Side-chain choices in a minibinder against MsrB

A tryptophan, with its broad indole ring, stood out among the loop residues at the binding site on peptide methionine sulfoxide reductase MsrB, an enzyme that repairs oxidized methionine. The site also included a loop phenylalanine, a pair of adjacent prolines and a helix bearing both acidic and aliphatic side chains.

Target sequence: MLKKDKSELTDIEYIVTQENGTEPPFMNEYWNHFAKGIYVDKISGKPLFTSEEKFHSECGWPSFSKALDDDEIIELVDKSFGMLRTEVRSEESNSHLGHVFNDGPKESGGLRYCINSAAIQFIPYEKLEELGYGDLISHFDK

Starting minibinder, 65 residues: MTEKEGKGLFGLLKLIFKKIRKQGVDLKDVDKVEATMKEAIAEFNRDNPEFDWTFEQVLFVFVSP

A model of the two together, with the target as the first chain:
């Protein structure tokens, strides 16, 4: 299972995960990334999202229709920047991930988890077993 | 957004959060956040004259994800 110490975070990863900040749209690692695999918490290595729920949106950040495991996600009222939004945090690391909105695809439940790439790490399907995520291979079965 | 614009925005975001951290600004304090962002944007544009970031452009980045 992939883990990272907070001292190993880049400046933007720290700003996003630890200071509730953000990253540039369309200039982040996963906004246009659709390879088969999973997205884990950058710090704890806990699986948060999969490619199966990832969809293309015009917002400029990675978008998912739902989380892999609701128990790994905390949703909080967020009134920062004069807005009323629902913040999404990782339960295990308490990292800021992004926000969830009600404007997602209706056929997938209407939700859009808008997630900062700096808060997650992609694991290709082909490396799931090798990296300790073998129990998630069956998630990709028909 | 161009590669140059994206790299510039990374630098500006770092400066904004450096000031927020140093000044102890609560992100829920809308007036202080706005003042800090405007200060950082003015400083960044002055020191990097190839850029002309506006408060509205930067605010959009903060409220969109």

All structures and effects on binding described here came from a structure prediction model, and are best read as plausible estimates, since none was measured.

In the starting design, which served as the first lead, binder helix 1 ran along the target helix carrying D11, I12, I15 and E19 and the following loop as far as P24. Binder helices 2 and 3 met target F81, and the binder's last residues lay against target W61.

The first candidate, M1→R at the binder's N-terminus, was predicted to be highly damaging. The methionine had rested against target P25 and M27, a nonpolar patch probably ill suited to a charged guanidinium group. The model could not place the mutant with confidence, so the arginine's contacts remained unknown.

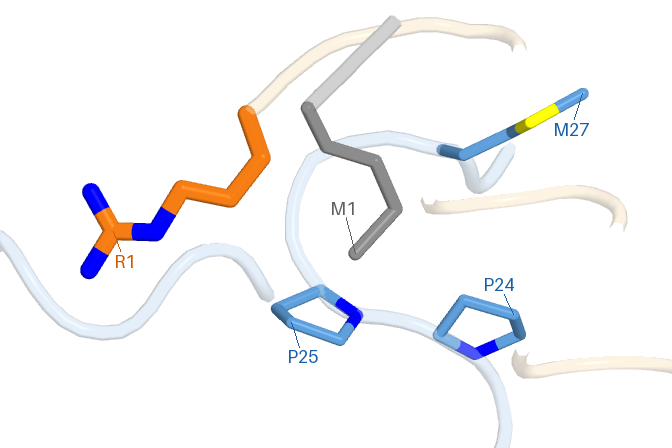
Binder M1→R is shown near target P24, P25 and M27, with the old side chain in gray, the new one in orange and target residues in blue. Throughout, dashed lines are the polar contacts of just the one model drawn; only those that persist from model to model count as bonds in the text.

The next candidate combined L9→Y and L13→R in helix 1 with K28→W in the following loop, and it ranked far worse than the start. Binder L9 had touched target P24, L13 had covered T22, E23 and P24, and K28 had only grazed K79 and S80. No reliable arrangement emerged for this variant. Disturbing the leucines around the proline was a plausible cause, but the three effects could not be separated.

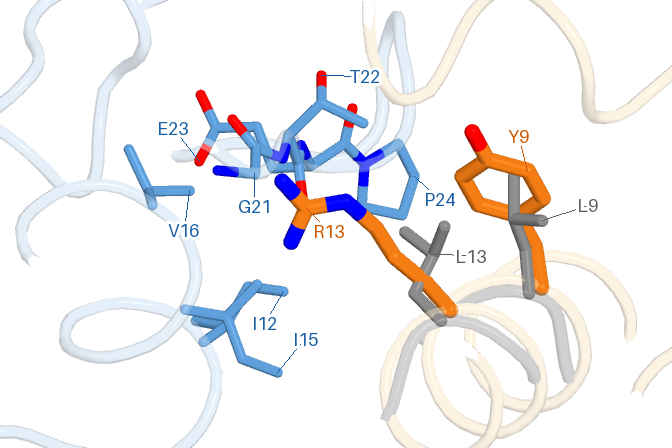
Binder L13→R and L9→Y are laid onto the earlier design's pose, near target residues including T22, E23 and P24.

Back at the N-terminus, M1→V ranked worse than the start, and its position on the target was uncertain. Valine is nonpolar but short and branched. Taken with the arginine result, this suggested that reaching target P25 and M27 called for methionine's length as well as its hydrophobicity.

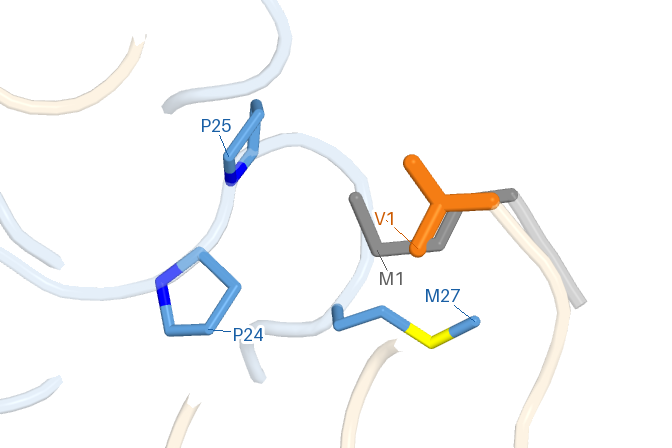
Binder M1→V is shown beside target P24, P25 and M27.

In helix 1, F17→A was predicted to be deleterious. The phenyl ring had lain across target I15, E19 and G21, where the absence of a glycine side chain lets a large group approach the backbone. A methyl group presumably left that space unfilled, although there was no dependable model of the complex to confirm it.

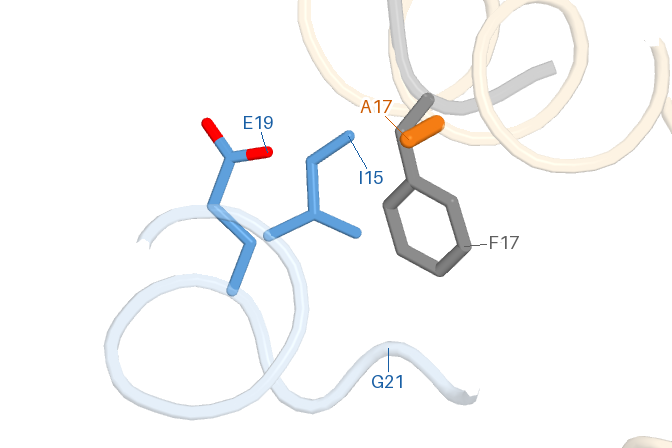
Binder F17→A is shown with target I15, E19 and G21.

At the C-terminus, P65→N was predicted to be strongly beneficial. Proline had leaned on target W61 and made backbone hydrogen bonds with R85 and H99. Asparagine kept the W61 and H99 interactions, gave up the one with R85, and added contact with T22 and hydrogen bonds to T22 and N116. Its amide can both donate and accept hydrogen bonds, which probably suited these polar partners. Elsewhere, binder L27, M37 and L59 gained contact with target F81 while V63 lost it. This candidate became the current lead.

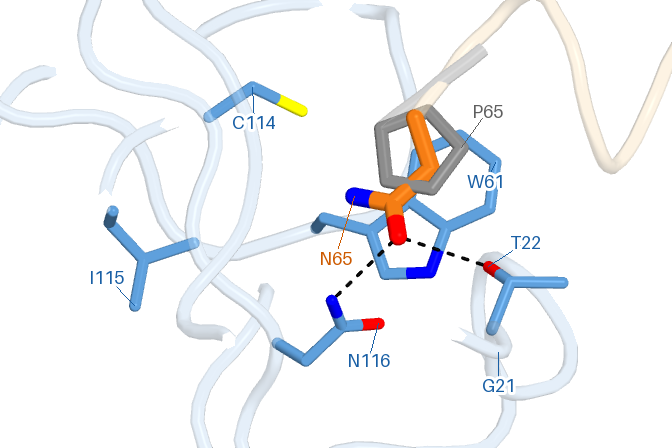
Binder P65→N is shown among target residues including T22, W61 and N116.

N65→D, at the same terminal position, ranked far worse than the current lead and yielded no trustworthy complex. Aspartate has nearly the shape of asparagine, but its side chain is negatively charged and cannot donate a hydrogen bond. Either difference could have upset the pairing with target T22 and N116.

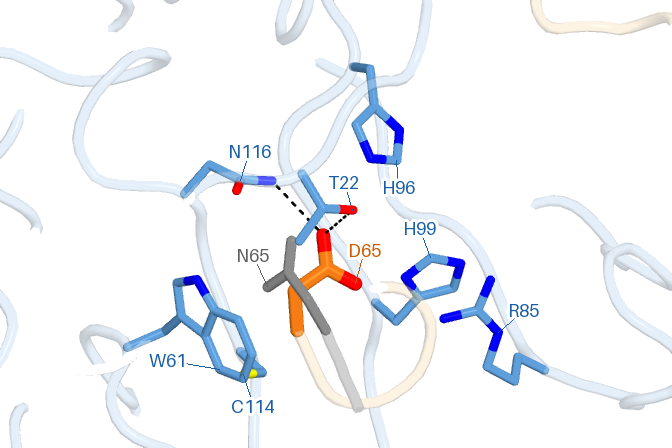
Binder N65→D is shown with target residues including T22, W61, H99 and N116.

The mutation L27→I, in the loop after helix 1, was predicted to be severely deleterious. Leucine had contacted target N20 and F81, and its main chain had hydrogen-bonded to that of F81. Isoleucine retained only N20, perhaps because branching next to the backbone disfavored the required loop shape. New interactions of binder V30 with target S80, and of binder V63 with target F81 and R85, did not make up the difference.

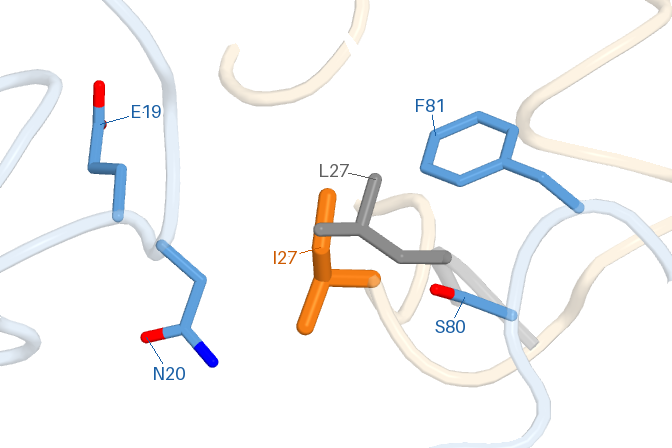
Binder L27→I is shown near target E19, N20, S80 and F81.

With V61→L in helix 3, the design ranked much worse. Binder V61 had bridged target P25 and W61, whereas leucine touched only the proline. The larger side chain thus reached less of the site, suggesting that valine's compact shape fitted better between the rings.

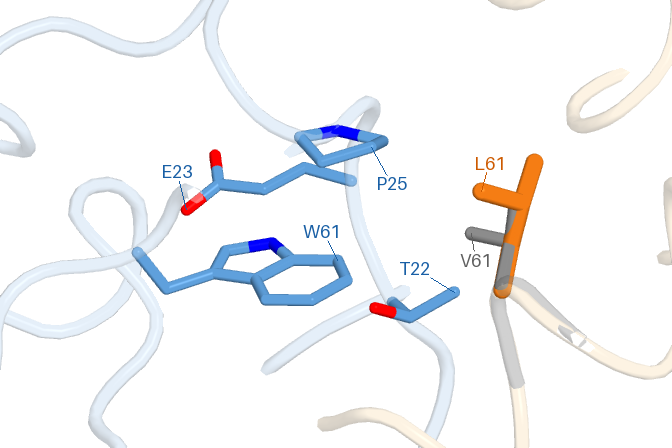
Binder V61→L is shown with target T22, E23, P25 and W61.

Further along helix 3, V63→I was predicted to be neutral. Both side chains sat against target M83, and the extra carbon apparently found room without adding anything useful. The current lead kept its valine.

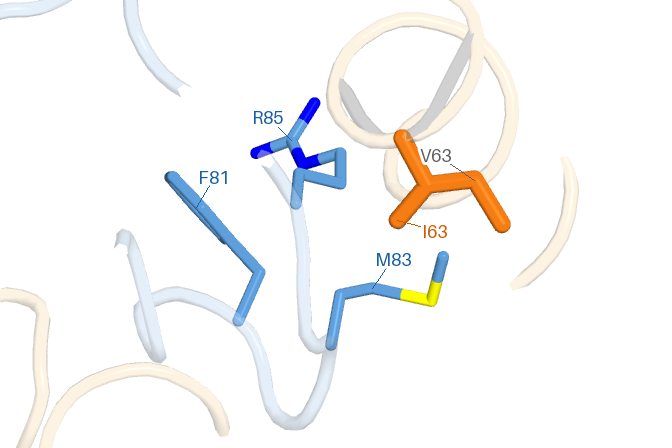
Binder V63→I is shown beside target F81, M83 and R85.

The C-terminal mutation N65→I was predicted to be very damaging. Isoleucine lay against target W61, C114 and N116 and made backbone hydrogen bonds with R85 and H99, but the hydrogen bonds to T22 and N116 disappeared. Binder L59 also lost touch with target F81. Nonpolar contact seemed a poor substitute for the amide's polar interactions.

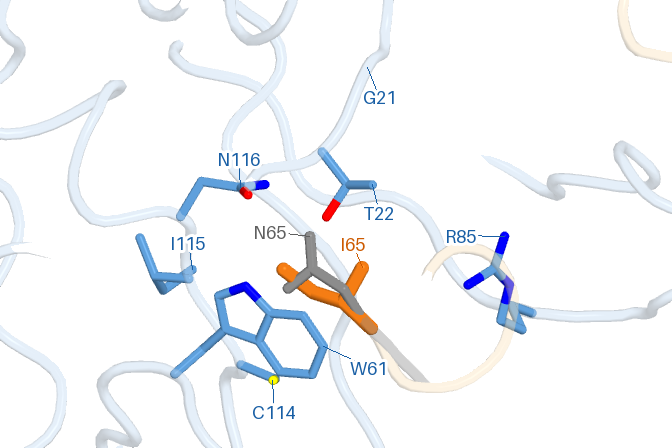
Binder N65→I is shown among target residues including T22, W61, C114 and N116.

A candidate carrying L13→K in helix 1 ranked far worse and could not be positioned reliably. Leucine had covered target T22, E23 and P24. Although a nearby glutamate might seem to invite lysine, this position probably used the nonpolar parts of the loop, where burying a charge is costly. The earlier candidate containing L13→R was consistent with that reading.

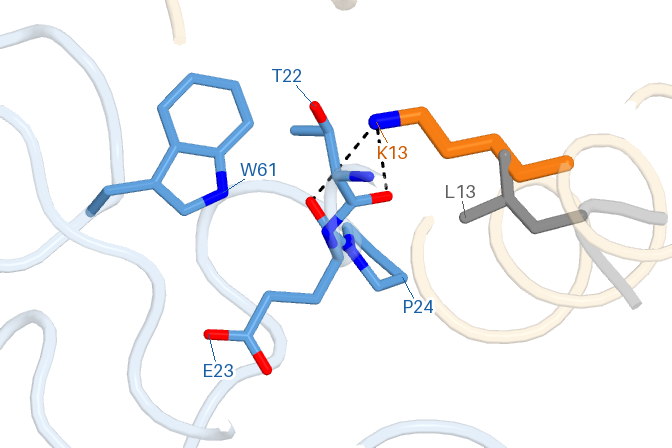
Binder L13→K is shown with target T22, E23, P24 and W61.

N65→Y, again at the end of the chain, was predicted to be strongly deleterious, and the binding geometry was left unresolved. Tyrosine can form hydrogen bonds, but its hydroxyl sits at the far end of a bulky ring. The residues tried here together suggested that target T22 and N116 were best matched by a small, neutral, polar side chain.

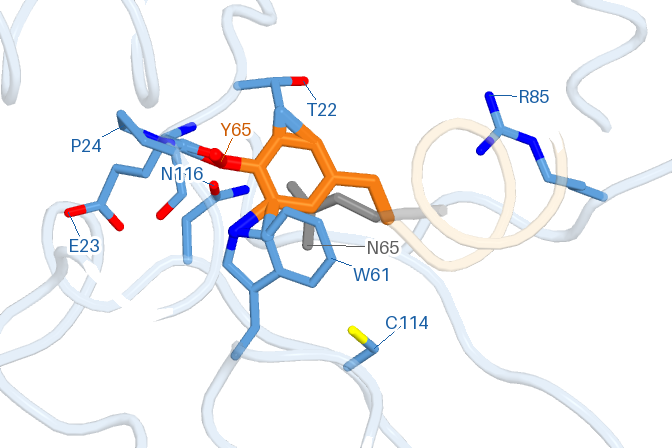
Binder N65→Y is shown near target residues including T22, W61, R85 and N116.

Combining R21→I in helix 1 with F62→W and V63→L in helix 3 gave a candidate that ranked far worse. In the current lead, binder R21 formed a salt bridge with target E19, F62 touched T22 and F81 and made a backbone hydrogen bond with R85, and V63 met M83. Loss of the charge pair or crowding by tryptophan could have contributed, but with simultaneous mutations and no credible placement, the cause remained open.

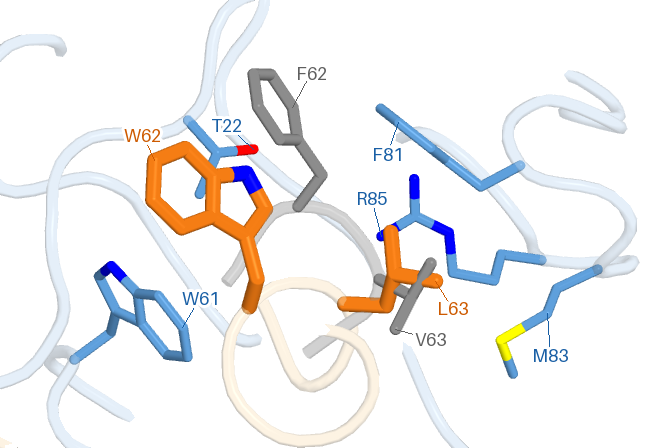
Binder V63→L and F62→W are shown with target T22, W61, F81, M83 and R85.

The helix 1 mutation F10→L was predicted to be advantageous. In the current lead, the phenylalanine touched only target I12, while leucine reached both I12 and P24. The smaller, nonplanar side chain may have settled more easily between them. L10 joined N65 in the new lead.

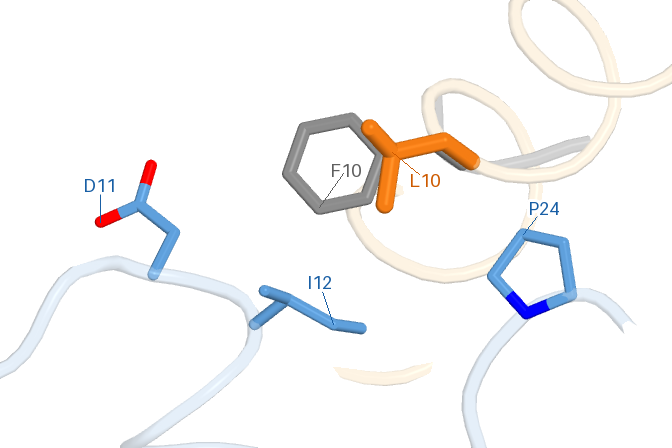
Binder F10→L is shown beside target D11, I12 and P24.

On the same helix, F17→I ranked worse. Isoleucine contacted target I15, E19 and G21, just as phenylalanine had. Binder L27 exchanged target N20 for S80, while binder R21 and K28 gained contact with target E19 and K79, respectively. These contacts did not explain the decline, though both substitutions at position 17 were consistent with a preference for a broad, flat ring.

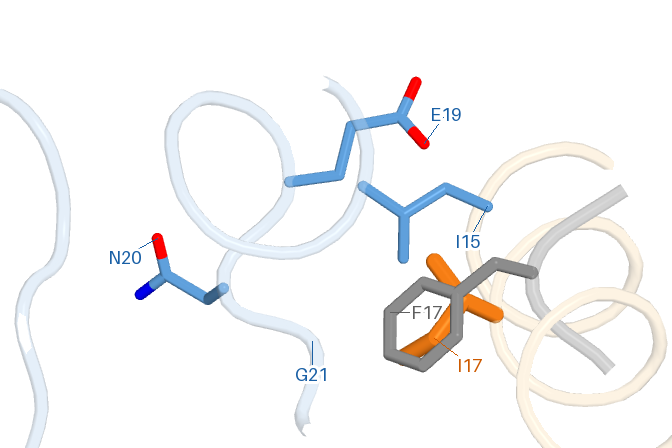
Binder F17→I is shown with target I15, E19, N20 and G21.

Together, K14→I and I20→F in helix 1 and K28→W in the adjoining loop were predicted to be beneficial. Binder I14 kept the lysine's contacts with target D11 and I15. F20 reached target F81, whereas I20 had had no steady partner, and W28 spread over target D78, K79 and S80, where lysine had touched only S80. Binder K18 also gained a salt bridge with target D11, while L13 lost target T22 and L27 lost target N20.

Wider aromatic coverage plausibly helped, but no single mutation could be credited, and K28→W had also appeared in a much poorer combination. All three were carried into the current lead.

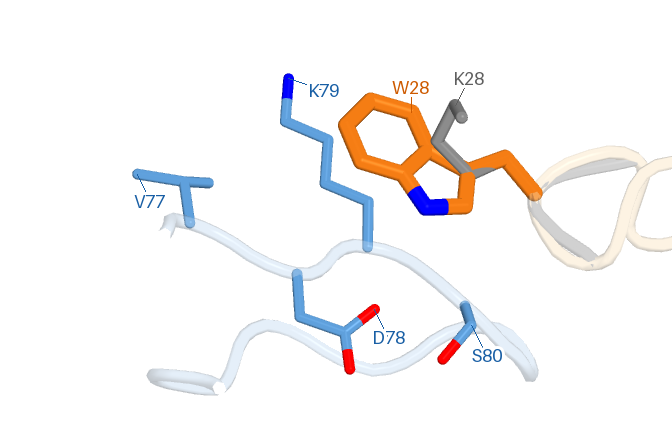
Binder K28→W is shown against target V77, D78, K79 and S80.

Near the start of helix 1, L9→W was predicted to be damaging. Tryptophan preserved the contact with target P24 and added a hydrogen bond to the T22 backbone, and binder M1 also reached P24. However, binder L13 left target E23 and P24 for I15, and binder I14 lost I15. The large ring appeared to gain its hydrogen bond at its neighbors' expense, and L9 was retained.

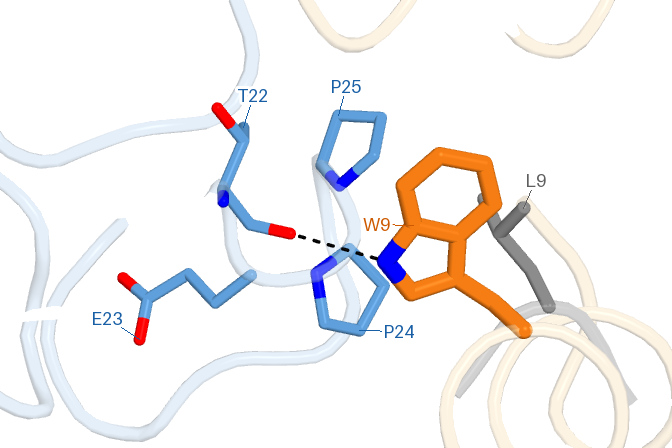
Binder L9→W is shown with target T22, E23, P24 and P25.

In helix 3, L59→Y was predicted to be tolerated, ranking about level with the current lead. Tyrosine maintained leucine's contact with target F81 and added a hydrogen bond to its backbone. The cost of removing water from the hydroxyl may have offset that bond, and the mutation was not kept.

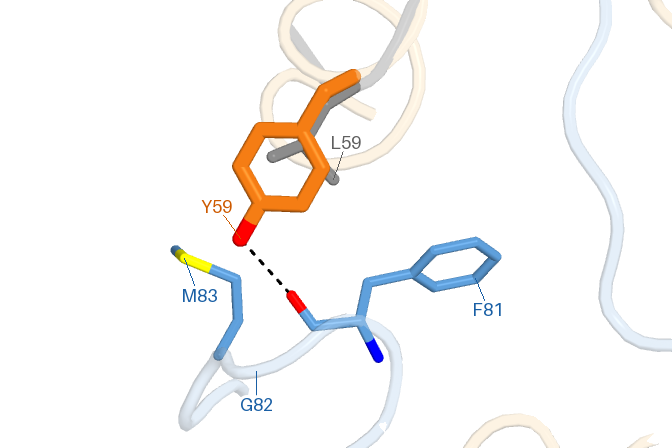
Binder L59→Y is shown beside target F81, G82 and M83.

The best design overall therefore carried F10→L, K14→I, I20→F, K28→W and P65→N. It ranked far better than the start, and its interface was predicted with confidence.

Final sequence: MTEKEGKGLLGLLILIFKKFRKQGVDLWDVDKVEATMKEAIAEFNRDNPEFDWTFEQVLFVFVSN

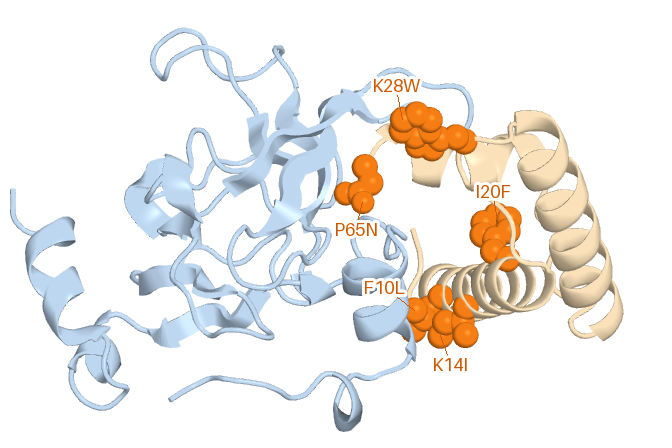
The whole final complex is shown with the target in pale blue, the binder in pale orange and the side chains that differ from the start as orange spheres.

For this target, the predictions favored a small neutral amide at binder position 65, hydrogen-bonding to target T22 and N116 beside W61, and a compact valine at binder position 61. Along the target's helix and proline pair, they favored methionine at position 1, leucines at 9, 10 and 13, and phenylalanine at 17, with binder K18 and R21 supplying salt bridges to target D11 and E19. Target F81 was enclosed by binder F20, L27, V33, L59 and F62, with W28 covering the stretch just before it. Within that group, the clearest preference was for leucine at 27, with its backbone hydrogen bond intact.

Binder positions 59 and 63 had some latitude, accepting tyrosine and isoleucine, respectively. The predictions argued against the charged residues tried at 1, 13 and 65, smaller side chains at 1 and 17, branching next to the backbone at 27, and added bulk at 9, 61 and 65.